The starting design is a 123-residue nanobody directed against a DUF4387 domain-containing protein from Bacillota. All structures and changes in binding described here are computed predictions, not measurements.

Target sequence: MRLMDYAEVIRSKNASPFITTLDIFFSDGEKYQTVRDSEAITPQAIAELYKIPLEDVLGIWFVDECLGIKISFLKPVPSDDPTCADLYGAQQSSPLFELNID

Starting nanobody: QVQLQESGGGLVQAGSSLRLACAATGSGYEIILFGWYRQAPGKQRGMVAIITTRGSTRYADSVKGRFTISRDNAKNTVYLQMNSLKPEDTATYYCHADALDLESPFGDFDDYWGQGTQVTVSS

This is the structural model for those sequences.
Amino acid sequence: MRLMDYAEVIRSKNASPFITTLDIFFSDGEKYQTVRDSEAITPQAIAELYKIPLEDVLGIWFVDECLGIKISFLKPVPSDDPTCADLYGAQQSSPLFELNID
Amino acid sequence: QVQLQESGGGLVQAGSSLRLACAATGSGYEIILFGWYRQAPGKQRGMVAIITTRGSTRYADSVKGRFTISRDNAKNTVYLQMNSLKPEDTATYYCHADALDLESPFGDFDDYWGQGTQVTVSS
């Protein structure tokens, strides 16, 4: 199943001029625990999904009390390839939707 | 809370070097990113350099190759090594930190700023 099948909310925000943050919230403790325990959300997975260096993934925080996951990474540097810049500008949370949990 | 204390500014001649330092103290926060910003009279404050907790760096084009940002995690201190200084580098330099409040992790990052240190480069 995909992350979007478990999560109640998947959103992105610009935490600062240089940092993108993704918030994932669950309405159900069992759905949250399934995603957390799957180990699908890792710095490596985020780096591959967003096509960024592993060192640009700044943190992943699992907050059990809120049934939520916070992910922060350094915004990609614009390249001479305009298609890369357009992808990240369009919708920053959408790569998470299809992440395979199972 | 995070407190930032800057040092190392001064008056130097063009071509000289300076090293700025900014020590961070406080608890209850995780600093995600440090930065140096500068503001000359009549201009907007602009980014000079940033460094993340993982060591990634970004620089303004005007300082690439001349300035180097670094950090010492043991001292919780960020540095800006400024080489080949030009009169155009004259500004108040501010230390900045983005910090995660460990008691409100889904809130926005808190911004912390130093009081600024003057760098003046004479021709």

Residues are numbered sequentially along each chain, without an antibody numbering scheme. The nanobody lies across the target's strands and their adjoining loops. In CDR1, Glu30, Ile32 and Leu33 meet a patch formed by target Ile19, Leu58 and Trp61. CDR2 faces target Glu55 to Leu58, along with Leu74 and Lys75, while binder Met47 and Ile50 rest against target Phe18. CDR3 spans the surface from target Ser16 to Val63 and Lys70, and its Asp108 forms a salt bridge with target Lys13. Each mutant is made from, and compared with, the best design so far, called the parent.

## Methionine at position 58

The first mutant has methionine in place of Arg58, a CDR2 residue that lies against target Leu74 and hydrogen-bonds to the backbone of target Lys75. It is predicted to engage the target far less strongly than the parent does. No reliable placement of the nanobody emerges, so new contacts cannot be assigned. Methionine is long and flexible but has no side-chain hydrogen-bond donor, which may account for the loss.

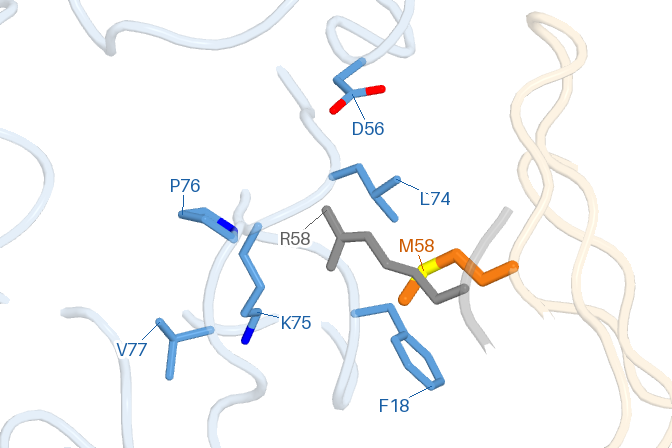
Methionine in place of binder Arg58 near target Asp56, Leu74 and Lys75, with the old side chain gray, the new one orange and target residues blue. The close-ups each come from a single predicted structure, whose polar contacts are dashed; the discussion ignores those that don't recur across predictions.

## Valine at position 58

Valine in place of Arg58 puts a short, branched side chain where arginine reaches target Leu74 and Lys75. The predicted outcome, with the parent as the point of comparison, is a large loss. The binding geometry is again uncertain. Valine would presumably offer neither the reach nor the polar tip needed to meet the target backbone.

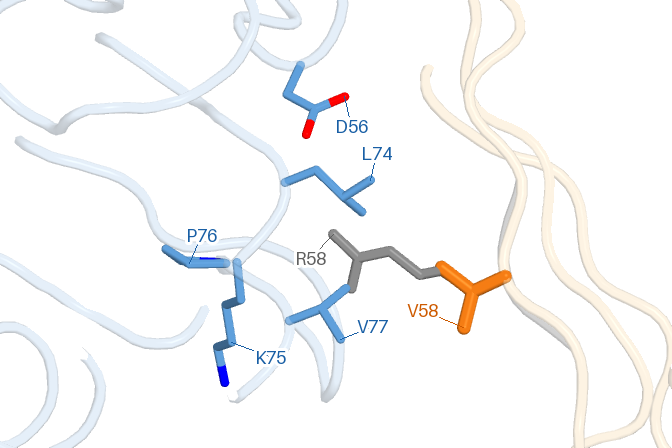
Valine in place of binder Arg58, overlaid on the parent's pose beside target Asp56, Leu74 and Lys75.

## Leucine at position 109

In CDR3, leucine is tried in place of Phe109, whose ring contacts target Ala15, Ile19 and Lys70. Introducing it keeps the predicted affinity about level, and the parent is retained. Leucine holds on to Ala15 and Ile19 but not Lys70, while binder Asp98 comes against target Ile19. An aliphatic side chain can apparently cover this nonpolar patch adequately.

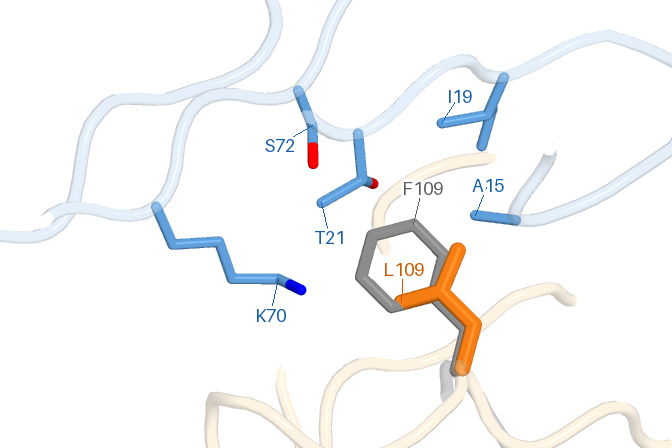
Leucine in place of binder Phe109, with target Ala15, Ile19 and Lys70.

## Glutamate at position 98

This mutant has glutamate in place of Asp98, the CDR3 residue that hydrogen-bonds to target Ser16. What the substitution produces is tighter predicted binding, and the mutant becomes the parent. Glutamate bonds to the same serine, so the contacts alone do not explain the gain. Its extra methylene may let the carboxylate reach its partner with less strain.

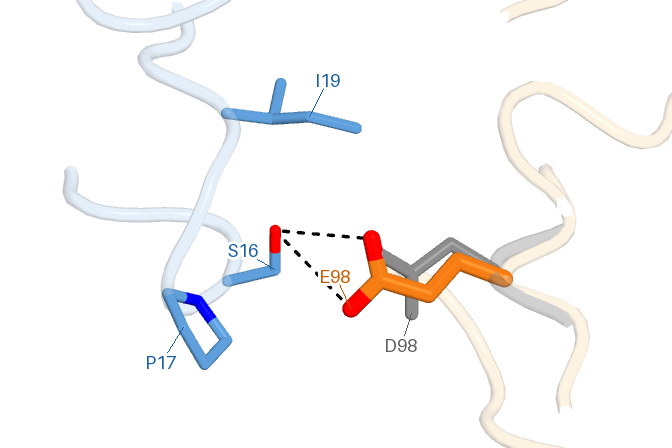
Glutamate in place of binder Asp98, beside target Ser16, Pro17 and Ile19.

## Threonine at position 106

Threonine is placed in CDR3 instead of Phe106. The phenylalanine nestles among target Asp23, Phe25, Val63, Cys66, Gly68, Ile69 and Lys70, and its backbone hydrogen-bonds to target Lys13. Set against the parent, which carries Glu98, the mutant is a far weaker predicted binder. Threonine touches only Cys66 and loses the backbone bond, and a new contact between binder Phe109 and target Ser72 does not compensate. The small side chain probably leaves a largely hydrophobic pocket unfilled.

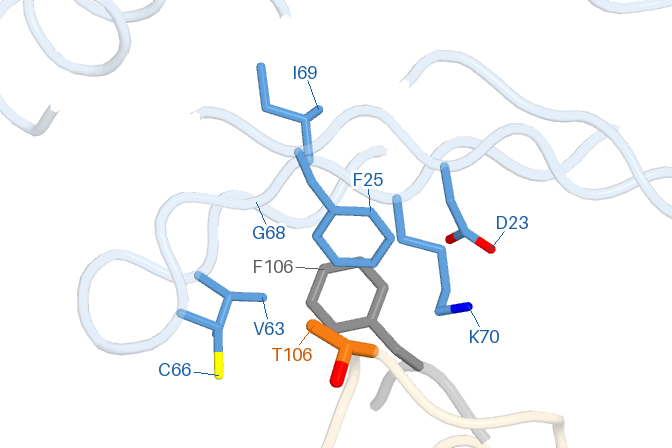
Threonine in place of binder Phe106, among target Phe25, Val63, Cys66 and Lys70.

## Leucine at position 109 alongside Glu98

Leucine in place of Phe109 is now tested with Glu98 present, again replacing the ring that meets target Ala15, Ile19 and Lys70. The mutant is predicted to engage the target about as strongly as the parent, so Phe109 stays. Leucine once more covers Ala15 and Ile19, and binder Leu33 gains contact with target Phe18. Agreement between the two backgrounds suggests that the ring's contact with Lys70 is dispensable.

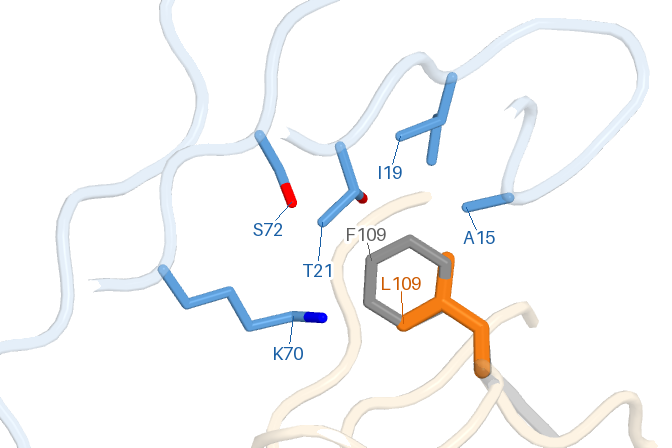
Leucine in place of binder Phe109 in the Glu98 background, with target Ala15, Ile19 and Lys70.

## Glutamate at position 106

Glutamate in place of Phe106 brings a negative charge to the pocket bordered by target Asp23, Phe25, Val63 and Lys70. The computed outcome relative to the parent is a large loss. Like threonine, glutamate contacts only target Cys66, and binder Phe109 picks up target Ser72. The backbone bond to target Lys13 disappears, as does that from binder Pro105 to target Lys70. Despite the nearby lysines, the site seems to call for nonpolar bulk, which may also hold the neighboring loop backbone in position.

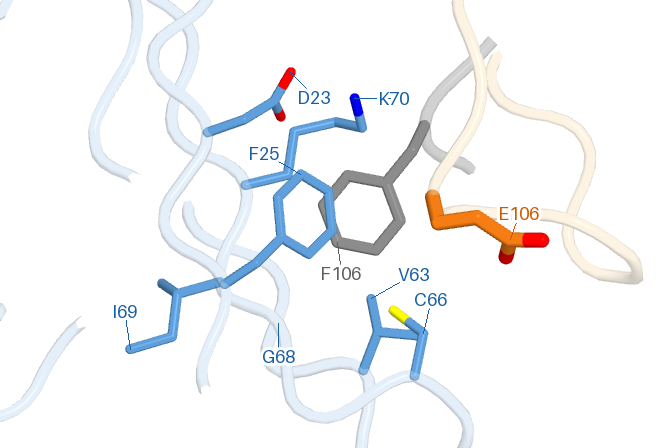
Glutamate in place of binder Phe106, with target Asp23, Phe25, Val63 and Lys70.

## Isoleucine at position 54

The next substitution is isoleucine in place of Arg54, a CDR2 residue that rests on target Glu55 and Leu58 and hydrogen-bonds to the backbone of target Val57. Introducing it lowers the predicted affinity. Isoleucine retains only the Glu55 contact, and binder Arg58 also lets go of target Leu74 and Lys75. This suggests that Arg54 helps seat the whole loop against an acidic stretch of the target.

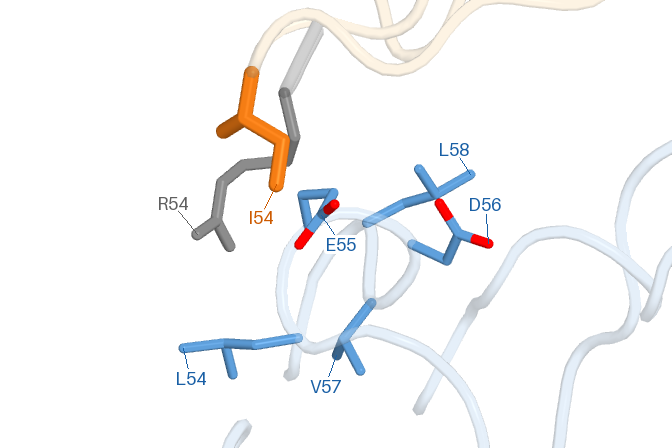
Isoleucine in place of binder Arg54, beside target Glu55, Val57 and Leu58.

## Histidine at position 58

Histidine in place of Arg58 offers a polar ring where arginine meets target Leu74 and the Lys75 backbone. The substitution produces much weaker predicted binding. Histidine only grazes target Asp56 and Leu74. Binder Arg54 loses target Leu58, although binder Phe109 gains target Ser72. Hydrogen-bonding capacity alone appears insufficient, perhaps because histidine is shorter than arginine and mostly uncharged.

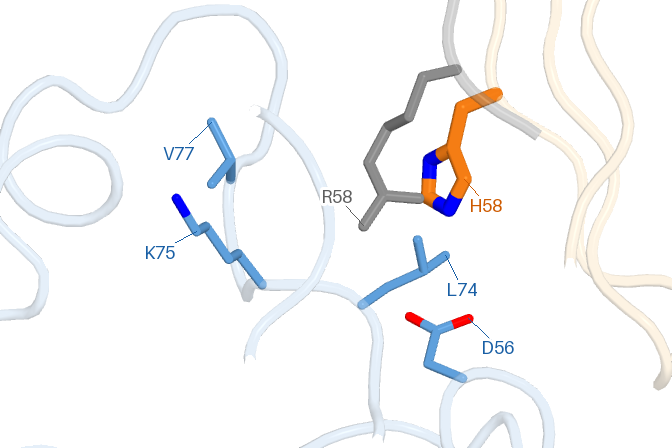
Histidine in place of binder Arg58, near target Asp56, Leu74 and Lys75.

## Leucine at position 58

With leucine in place of Arg58, a purely hydrophobic side chain takes over from the one contacting target Leu74 and Lys75. Set against the parent, this mutant is a far weaker predicted binder. The leucine settles against target Phe18 and makes neither original contact. Nonpolar packing there seems a poor exchange for arginine's link to the target backbone.

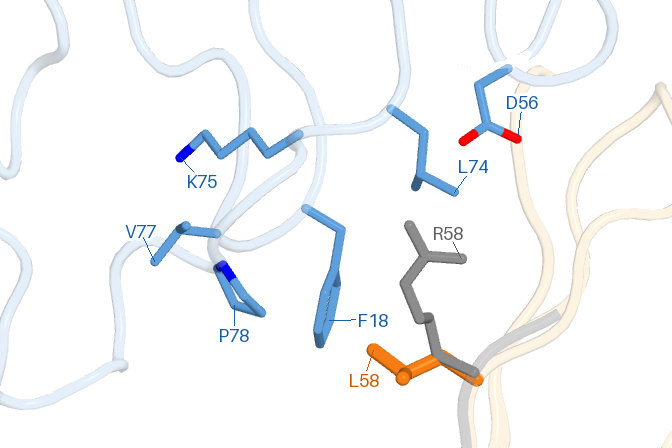
Leucine in place of binder Arg58, with target Phe18, Leu74 and Lys75.

## Lysine at position 52

Lysine is tried in place of Thr52, a CDR2 residue tucked against target Leu58 and Leu74. The mutant is predicted to engage the target much less strongly than the parent. Its placement is too uncertain for contacts to be read. A long, charged side chain plausibly cannot fit between the leucines, even with target Glu55 and Asp56 nearby.

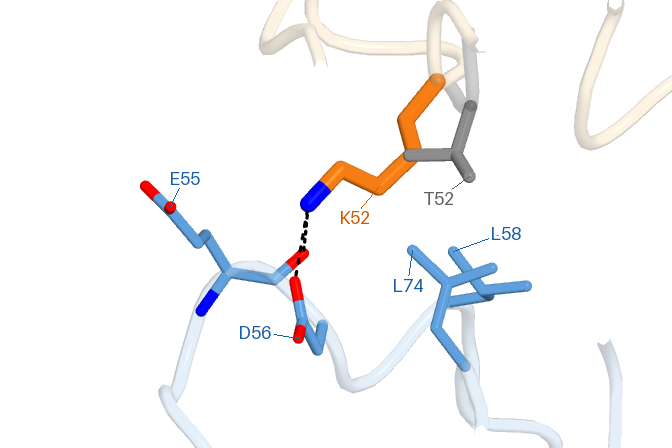
Lysine in place of binder Thr52, near target Asp56, Leu58 and Leu74.

## Valine at position 33

In CDR1, valine in place of Leu33 shortens a side chain that contacts target Ile19. Compared with the parent, the predicted outcome is a loss. Valine still touches Ile19, but the adjacent binder Ile32 no longer does. The smaller residue may loosen the fit of CDR1 over this hydrophobic patch.

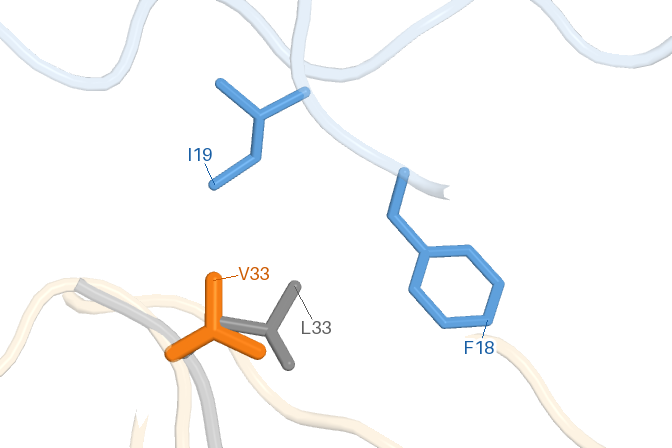
Valine in place of binder Leu33, beside target Phe18 and Ile19.

## Isoleucine at position 105

This mutant has isoleucine in place of Pro105, a CDR3 residue that touches target Val63 and bonds through its backbone to target Lys70. Introducing it raises the predicted affinity, and Ile105 joins Glu98 in the new parent. Isoleucine preserves both interactions and adds packing against target Trp61 and Lys70. The likely benefit is that it covers nonpolar surface beyond the reach of the compact proline ring.

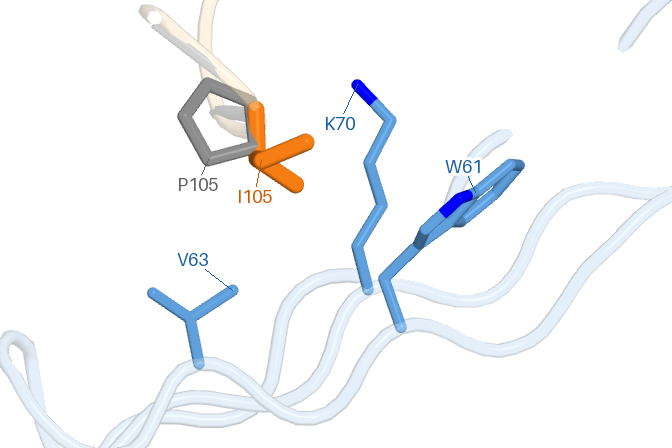
Isoleucine in place of binder Pro105, with target Trp61, Val63 and Lys70.

## Isoleucine at position 109

Isoleucine in place of Phe109 again varies the residue lying on target Ala15, Ile19 and Lys70. It produces weaker predicted binding. Like leucine, it keeps only Ala15 and Ile19, but here the disturbance spreads. Binder Phe106 and Gly107 lose their backbone bonds to target Lys13 and Lys70, respectively, and binder Ile32 leaves target Leu58. Branching close to the backbone may distort CDR3, although leucine was tested in different parents and the comparison is imperfect.

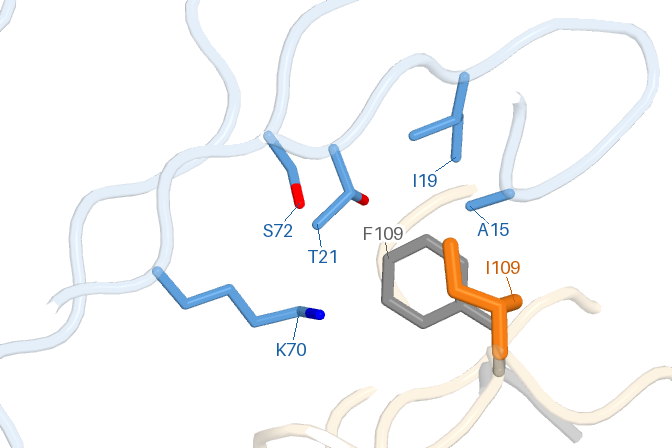
Isoleucine in place of binder Phe109, with target Ala15, Ile19 and Lys70.

## Isoleucine at position 33

Isoleucine is next tried in place of Leu33, which in the current parent touches both target Phe18 and Ile19. The mutant is a roughly equivalent predicted binder, and Leu33 is kept. Isoleucine maintains the Ile19 contact but not that with Phe18. Taken with the valine result, this suggests that side-chain volume matters more here than exact shape.

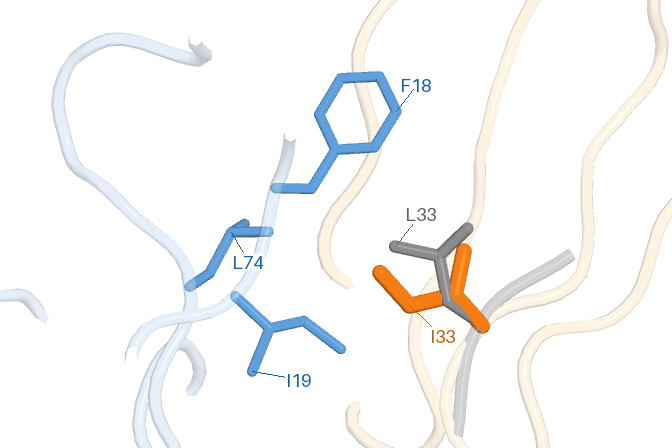
Isoleucine in place of binder Leu33, near target Phe18 and Ile19.

## Threonine at position 58

Threonine in place of Arg58 replaces a side chain that now contacts target Val77 as well as Leu74 and the Lys75 backbone. The mutant is predicted to engage the target far less strongly than the parent, and no dependable pose is obtained. Its hydroxyl probably lies too close to the binder backbone to stand in for the guanidinium group. None of the alternatives tested combines arginine's length and positive charge.

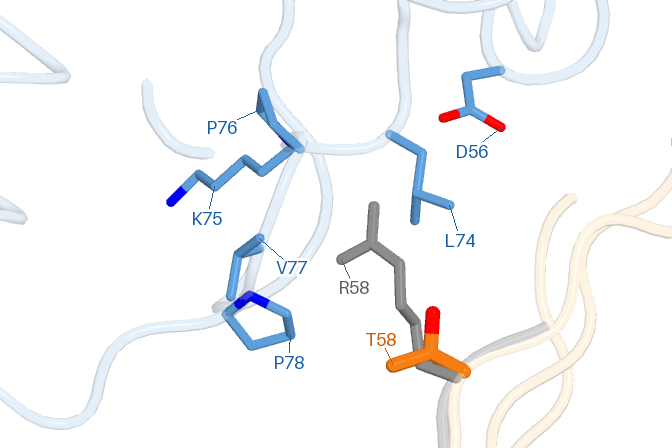
Threonine in place of binder Arg58, with target Leu74, Lys75 and Val77.

## Asparagine at position 53

In CDR2, asparagine is tried in place of Thr53, which only brushes target Leu58. The predicted outcome against the parent is a gain, and the substitution is kept. Asparagine forms a hydrogen bond to the backbone of Leu58. Its amide extends farther than the threonine hydroxyl, which probably turns a marginal contact into a specific one.

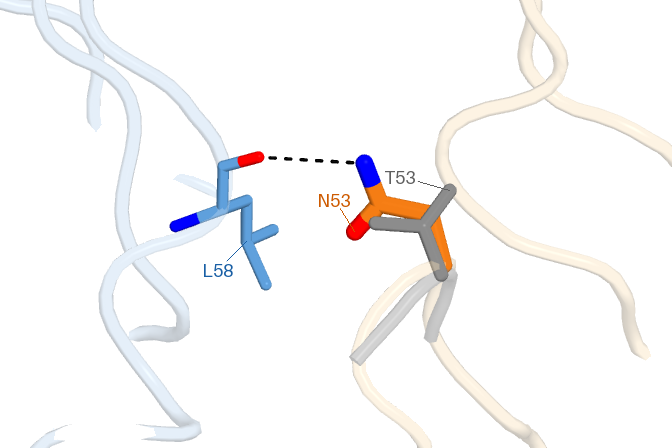
Asparagine in place of binder Thr53, beside target Leu58.

## The resulting design and the target's preferences

The best design carries Asn53, Glu98 and Ile105. It has a confidently modelled interface and is predicted to bind far more strongly than the starting nanobody.

Final nanobody: QVQLQESGGGLVQAGSSLRLACAATGSGYEIILFGWYRQAPGKQRGMVAIITNRGSTRYADSVKGRFTISRDNAKNTVYLQMNSLKPEDTATYYCHAEALDLESIFGDFDDYWGQGTQVTVSS

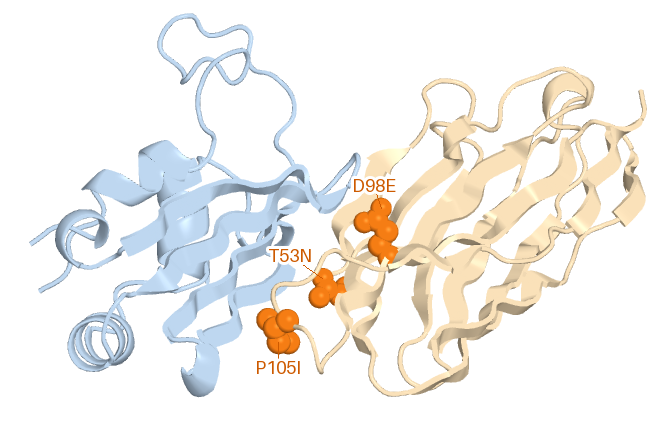
The final complex, with the target pale blue, the binder pale orange and the side chains that differ from the start shown as orange spheres.

The predictions favor a binder that pairs hydrophobic packing in CDR3 with polar anchoring in CDR2. In CDR3, they favor phenylalanine at position 106 for the pocket around target Phe25, Val63 and Cys66, isoleucine at 105 against target Trp61, and glutamate at 98 facing target Ser16. Binder position 109 accepts phenylalanine or leucine, and position 33 in CDR1 accepts leucine or isoleucine, both over target Ile19.

In CDR2, the favored residues are Asn53, Arg54 and Arg58, each hydrogen-bonding to the target backbone, with the compact Thr52 against target Leu58 and Leu74. In the final model, binder Arg58 also forms a salt bridge with target Asp56. The predictions weigh most heavily against replacing Arg58, putting a small polar or acidic residue at 106, or introducing lysine at 52. To a lesser degree, they disfavor isoleucine at 54 or 109 and valine at 33.